# Nanobody mutations at the interface with a DUF1579 domain-containing protein

The target is a DUF1579 domain-containing protein from Actinomycetota.

Target sequence: MIRVRRPAALKRLEAFIGEWTLEATFSGAEPGRAVFEWMIDGQYLLERSTLPGAPTSVAIVSVDPSGKSYTEHYFDSRGVARVYRMTFANGDWTLLRDSPDFTPLDFWQRYRGRFSRDGKVINGAWETSADGSRWEHDFNLTYTKLDRP

Starting nanobody, numbered sequentially: DVQLVESGGGLVHPGGSLRLSCAASGRTDIVNTYGWFRQAPGKDREFVAAIRWSSGRTYYADSVQGRFTISRDNDKNSVYLQMNSLKPEDTAVYYCAAGLYFFDYGLDAGYNYWGRGTQVTVSS

Backbone model:
């Protein structure tokens, strides 16, 4: 019998598991929602998200072959699909679009988020770049963990 | 929460010029990007130009590059489209749009607020 083992990199993603409210720079009175859960026998992390003013989205995170980084596949209600290089270490979560995907690489995108000490808040922002080196703020995006499943 | 009002459309001969204006009001502090789109009769609405509000960086459809210029006036919360060397195929209703984030500036589904449009007609 072959046992399925979760690599250490997947286990670190436990920090995401659960339900979160979302607030963006453009948020109104109604917050968004994100749910992170395991899929396919714990081999991938699934995020389902809604946020007023933004498309409904799904993202799937896998561990890269090195075991040291991740890949996120993103899909939304506009029919947009993106691929991000993901890192998560020491409470710092980054997503980087630096390759063509749904569209040619005419702009780069990056999320940089930081987990609070208690793991209940992720403070971050999306940024864009025309050349991969100078970055412009796009919007803030903060996750706040709900106490219930 | 954001209202957009276009003006400046009209009838012009080929080779002529027009300047469109878009006045924004309401919660303009949350707007990241303004765009111009156009729709000719029987055609899909298409991207024309966009401006990132914070930096002033501009983007253009290939069909208008070098002929049209998008610009802004921060004090008046206004966006402009200077259209030079106009051609009959530029005939359309032109719409101002405002987006809360930059993603996919060329995609109309990426914009949250829209004006009612202003007609531009290029004919001899």
């Amino acid at each position: 019998m072959i046992r399925v083992r979760r690599p250490a990199a997947l286990k670190r993603l436990e920090a995401f598991i659960g339900e979160w409210t979302l607030e963006a720079t453009f948020s109104g009175a109604e917050p968004g929602r994100a749910v992170f859960e395991w899929m396919i026998d714990g081999q991938y992390l699934l995020e389902r998200s809604t946020l007023p003013g933004a498309p409904t989205s799904v993202a799937i995170v896998s561990v890269d072959p090195s075991g040291k980084s991740y890949t996120e596949h993103y899909f939304d209600s506009r029919g947009v699909a993106r691929v991000y290089r993901m890192t998560f270490a020491n409470g710092d979560w980054t997503l980087l679009r630096d390759s063509p995907d749904f569209t040619p690489l005419d702009f780069w995108q990056r999320y940089r988020g930081r987990f609070s000490r208690d793991g209940k808040v992720i403070n971050g922002a999306w940024e864009t770049s025309a050349d991969g080196s100078r970055w412009e703020h796009d919007f803030n995006l903060t996750y706040t963990k709900l106490d219930r499943p | 929460d954001v209202q957009l009002v276009e003006s400046g459309g009209g009838l012009v001969h080929p080779g002529g010029s027009l300047r469109l204006s878009c006045a924004a009001s309401g919660r303009t502090d949350i707007v990241n990007t303004y765009g111009w789109f156009r729709q000719a009769p029987g055609k899909d609405r298409e991207f024309v130009a966009a401006i990132r509000w914070s930096s002033g960086r501009t983007y253009y459809a290939d069909s208008v590059q070098g002929r049209f210029t998008i610009s802004r006036d921060n004090d008046k919360n206004s966006v402009y489209l200077q259209m030079n060397s106009l051609k009959p195929e530029d005939t359309a209703v032109y719409y101002c749009a405002a987006g809360l984030y930059f993603f996919d500036y060329g995609l109309d589904a990426g914009y949250n607020y829209w004006g009612r449009g202003t007609q531009v007609t290029v004919s001899s």

All structures and binding outcomes here come from computed predictions, not measurements.

## The CDR3 loop

The first variant, F102R/A109E, changes the binder's Phe102, which rests against target Phe107 and Thr128 and forms a backbone hydrogen bond to Asp138, and its Ala109, which touches target Arg78. It is predicted to bind far worse than the parent, the best design so far. No reliable pose emerges. Either new charge could be responsible.

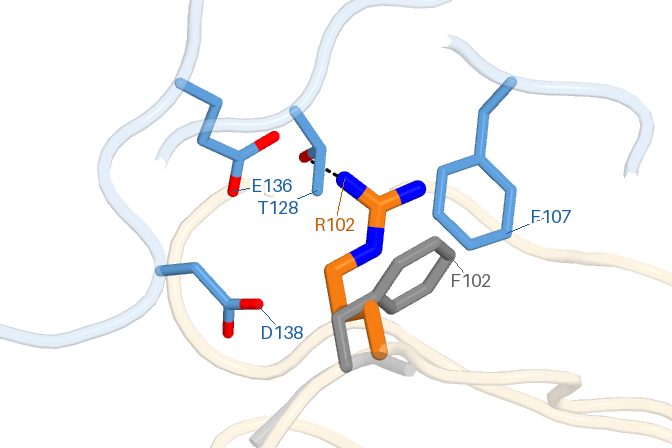
F102R near target Phe107, Thr128, Glu136 and Asp138, with the old side chain gray, the new one orange and target residues blue. Dashes in these pictures mark polar contacts in a single prediction; the text goes by what most predictions agree on, which may be fewer bonds.

D104L replaces the binder aspartate that forms salt bridges with target Arg78 and Arg82. Predicted binding is far worse, and the model cannot place the nanobody with confidence. Leucine is similar in size but probably leaves those arginines without a countercharge.

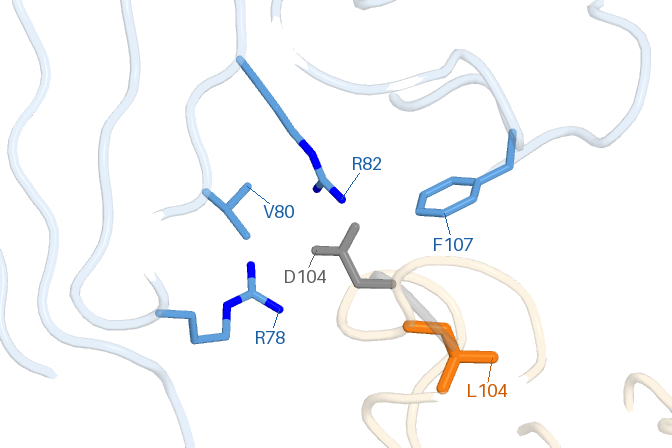
D104L with target Arg78, Val80, Arg82 and Phe107.

L107F enlarges the binder's Leu107, which only grazes target Val80. The variant is predicted to bind about as well as the parent, which is retained. The ring finds no lasting contact, and binder Phe103 loses its packing against target Trp126. Position 107 appears peripheral.

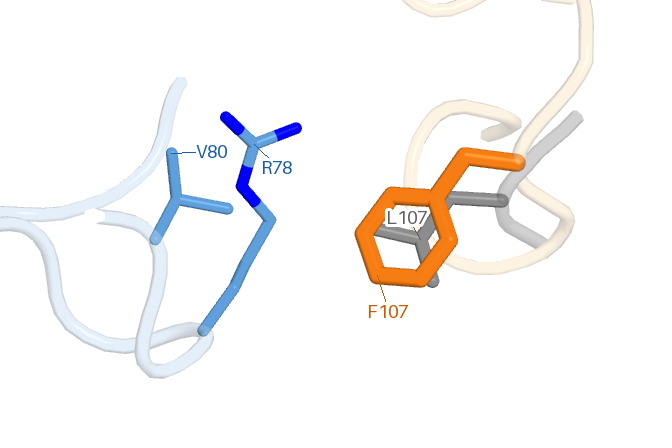
L107F with target Arg78 and Val80.

F102R alone removes the binder ring that lies against target Phe107 and Thr128. This variant is also predicted to bind far worse, with no dependable pose. The arginine is thus sufficient for the loss without A109E, perhaps because a long, charged side chain fits poorly on this partly nonpolar patch.

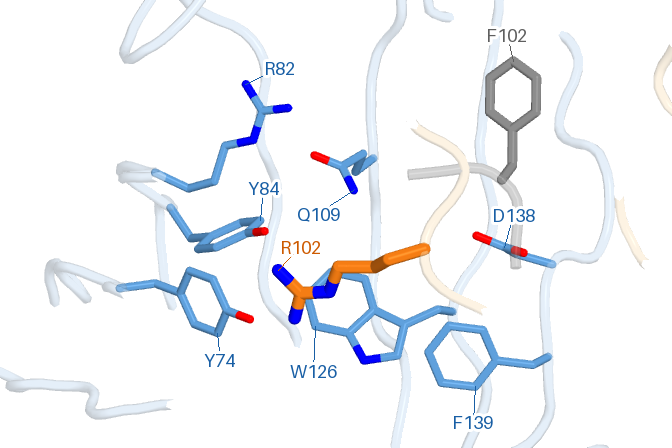
F102R, overlaid on the parent's pose, with target Tyr74, Arg82, Tyr84, Gln109, Trp126, Asp138 and Phe139.

F102I/Y105E replaces both of the binder's aromatic residues that lean on target Phe107. The prediction is for far worse binding, and the pose becomes uncertain. Lost ring packing is a plausible cause, although the mutations cannot be separated.

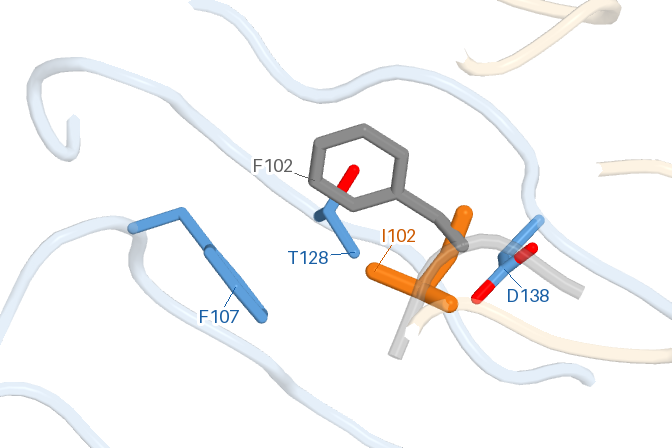
F102I with target Phe107, Thr128 and Asp138.

L100R/F103I alters binder Leu100, which contacts target Phe26 and Gly53, and binder Phe103, which sits against target Gln109, Trp126 and Phe139. The pair is predicted to bind worse. Arg100 keeps the leucine's partners, while Ile103 gains a backbone hydrogen bond to Asp138 but no longer reaches Phe139. Binder Asn112 also loses its bond to the target's Gly53 backbone. The shorter, branched isoleucine may underfill its site, or the new charge may be at fault.

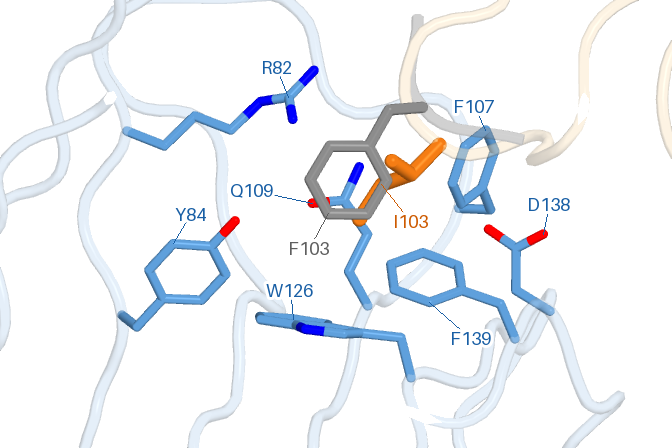
F103I with target Arg82, Tyr84, Phe107, Gln109, Trp126, Asp138 and Phe139.

D104Q puts a neutral amide in place of the binder carboxylate paired with target Arg78 and Arg82. Again, the variant is predicted to bind far worse and has no well-defined pose. Since neither polar glutamine nor nonpolar leucine substitutes for aspartate, the negative charge is probably what matters.

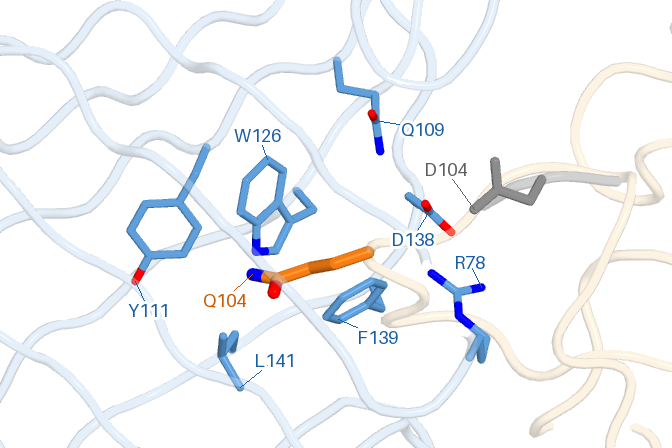
D104Q, overlaid on the parent's pose, with target Arg78, Gln109, Tyr111, Trp126, Asp138, Phe139 and Leu141.

## The Glu136–Asp138 strand and nearby aromatic residues

N32I/S55A changes Asn32 in CDR1, which hydrogen-bonds to the side chain and backbone of target Asp138, and Ser55 in CDR2, which bonds to target Glu136. Binding is predicted to be worse. Both replacements merely brush their former partners. Nonpolar side chains cannot supply these hydrogen bonds, which likely explains the decline, though each mutation's share is unknown.

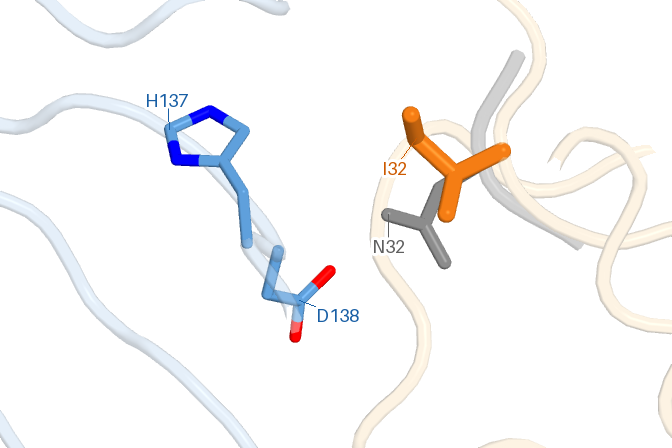
N32I with target His137 and Asp138.

Y105R exchanges the binder tyrosine lying against target Phe107 for arginine. The variant is predicted to bind far worse, and no trustworthy pose is found. With the earlier variant containing Y105E, this suggests that the site favors a ring over a charged side chain.

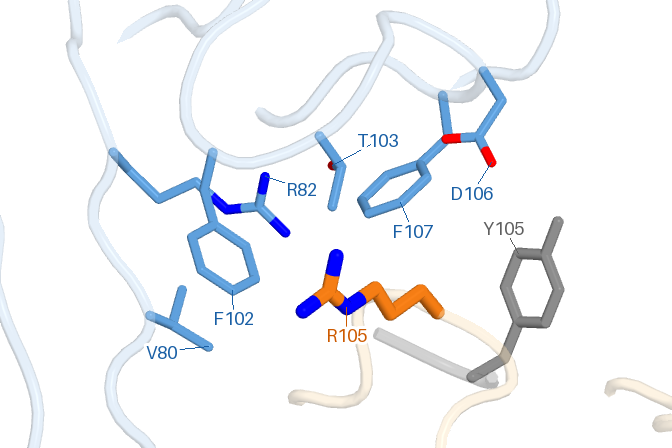
Y105R, overlaid on the parent's pose, with target Val80, Arg82, Phe102, Thr103, Asp106 and Phe107.

R52K/Y101S changes Arg52 in CDR2, which packs against target Glu136 and hydrogen-bonds to Thr128 and the His137 backbone, and Tyr101 in CDR3, which touches target Phe26 and Phe139. This combination is predicted to bind worse. Lys52 keeps those hydrogen bonds and adds a salt bridge and a backbone bond with Glu136, but Ser101 retains only Phe139. Binder Phe102 also loses target Phe107. New contacts elsewhere, including binder Tyr59 with target Ala130, apparently do not offset the lost aromatic packing.

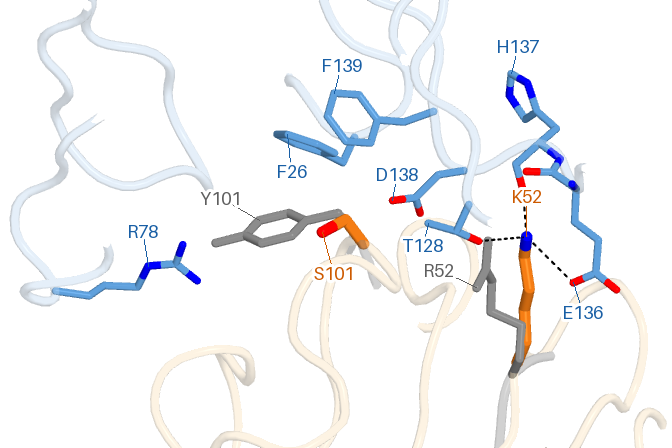
R52K/Y101S with target Phe26, Arg78, Thr128, Glu136, His137, Asp138 and Phe139.

I30Y enlarges a CDR1 residue in marginal contact with target Phe26. Predicted binding is essentially unchanged, so the starting design remains the parent. Tyr30 settles against target Phe26 and Gly28, but binder Phe102 and Phe103 lose contact with target Phe107 and Trp126, respectively. The gains and losses may cancel.

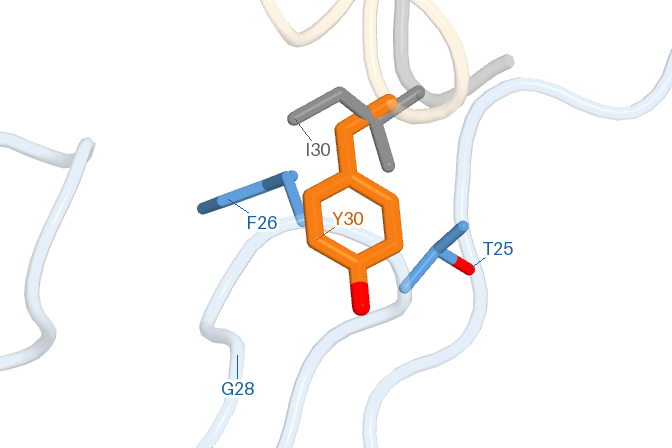
I30Y with target Thr25, Phe26 and Gly28.

S54M removes a CDR2 hydroxyl that hydrogen-bonds to target Glu136. The variant is predicted to bind much like the parent and is not kept. Met54 has no persistent partner. The serine's bond seems dispensable, possibly because binder Arg52, Ser55 and Arg57 also engage Glu136.

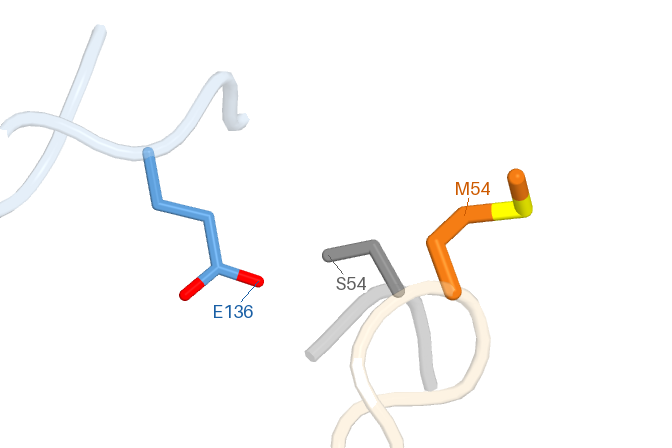
S54M with target Glu136.

## CDR2, CDR3 and the surface from Glu136 to Arg78

S54R/F103M changes the same serine together with binder Phe103, the ring against target Gln109, Trp126 and Phe139. This variant is predicted to bind better and becomes the parent. Arg54 makes no stable contact, whereas Met103 keeps the ring's partners, adds target Phe107 and forms a backbone hydrogen bond to Asp138. Flexible, unbranched methionine may fit this site better than phenylalanine or isoleucine. Neither mutation is tested alone, however, and Arg54 could contribute through longer-range attraction to the acidic strand.

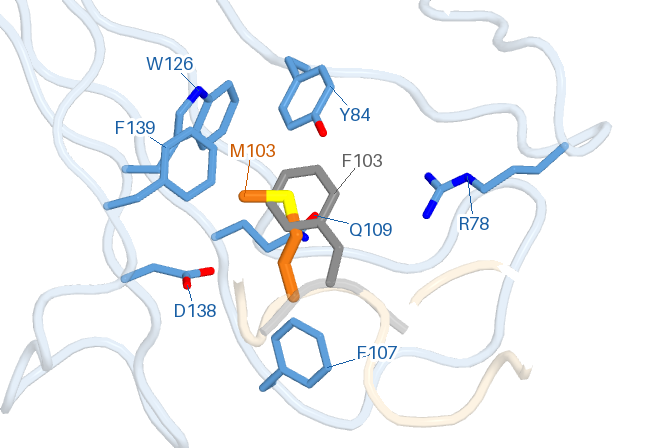
F103M with target Arg78, Tyr84, Phe107, Gln109, Trp126, Asp138 and Phe139.

R52K/F102T alters binder Arg52, which in the new parent bonds to target Thr128, Glu136 and His137, and binder Phe102, still against target Phe107 and Thr128. It is predicted to bind worse than that parent. Lys52 keeps its packing and salt bridge with Glu136 but loses the hydrogen bonds to Thr128 and the strand's backbone. Thr102 preserves the ring's contacts and adds a bond to Asp138, while binder Tyr105 loses one to target Asp106. Lysine's more limited hydrogen bonding, threonine's smaller surface, or both may be responsible.

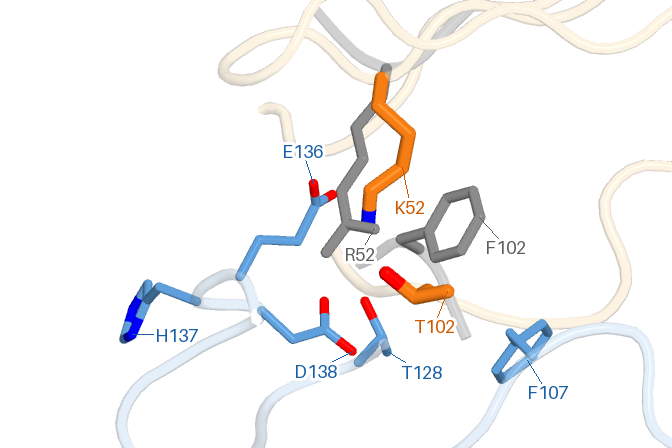
R52K/F102T with target Phe107, Thr128, Glu136, His137 and Asp138.

G110S adds a side chain to a CDR3 glycine that only skims target Arg78. Binding is predicted to be better, and the mutation is carried forward. Ser110 hydrogen-bonds to Arg78, and neighboring contacts shift. Binder Met103 gains a backbone bond to Arg78 and packing on target Thr128, and binder Tyr101 reaches target Pro55. Tyr101 and Tyr105 give up hydrogen bonds to target Arg78 and Asp106, respectively. Serine probably helps through its new bond and may also steady the loop.

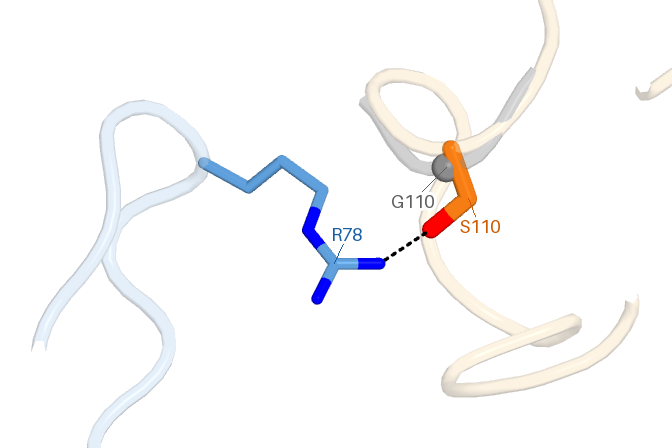
G110S with target Arg78.

Y101Q/F102N places amides at binder Tyr101, now against target Phe26, Pro55 and Phe139, and binder Phe102, now against target Thr128. The variant is predicted to bind worse than the parent. Gln101 loses Pro55, and Asn102 trades Thr128 for packing on Asp138 while keeping its backbone bond. Binder Arg52 also loses its packing on Glu136 and its bonds to the backbone of target Glu136 and His137. The rings may therefore help position CDR2 as well as cover nonpolar surface.

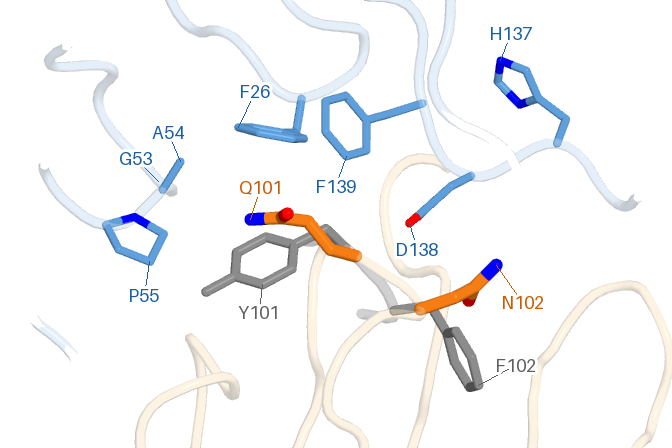
Y101Q/F102N with target Phe26, Gly53, Ala54, Pro55, His137, Asp138 and Phe139.

## The interface as a whole

The best design carries S54R/F103M/G110S. It has a confidently modelled interface and is predicted to bind far better than the starting nanobody.

Final sequence: DVQLVESGGGLVHPGGSLRLSCAASGRTDIVNTYGWFRQAPGKDREFVAAIRWRSGRTYYADSVQGRFTISRDNDKNSVYLQMNSLKPEDTAVYYCAAGLYFMDYGLDASYNYWGRGTQVTVSS

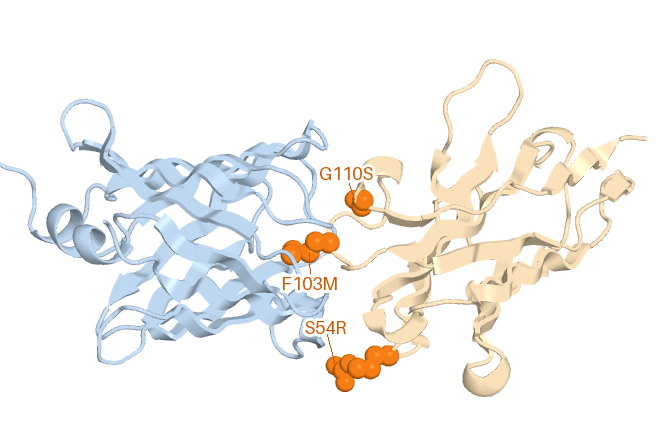
The final complex, with the target pale blue, the binder pale orange and side chains that differ from the start as orange spheres.

The predictions favor a CDR3 that combines a negative charge with broad nonpolar packing. The clearest requirements, each supported by single mutations, are binder Asp104 facing target Arg78 and Arg82, Phe102 beside target Thr128, and Tyr105 against target Phe107. A small hydrogen-bonding serine at binder position 110 further engages Arg78. On evidence from paired mutations, position 101 suits an aromatic ring against target Phe26, Pro55 and Phe139, and position 103 suits a flexible hydrophobic chain among target Phe107, Gln109, Trp126 and Phe139.

Along the target's Glu136–Asp138 strand, the predictions favor hydrogen-bond donors and positive charge, supplied by binder Asn32, Arg52, Ser55 and the unmutated Arg57. Binder positions 30, 54 and 107 tolerate the substitutions tried. The changes to avoid are neutralizing Asp104, placing arginine at 102 or 105 and, less certainly, shrinking the rings at 101 and 102 or removing the donors that face the acidic strand.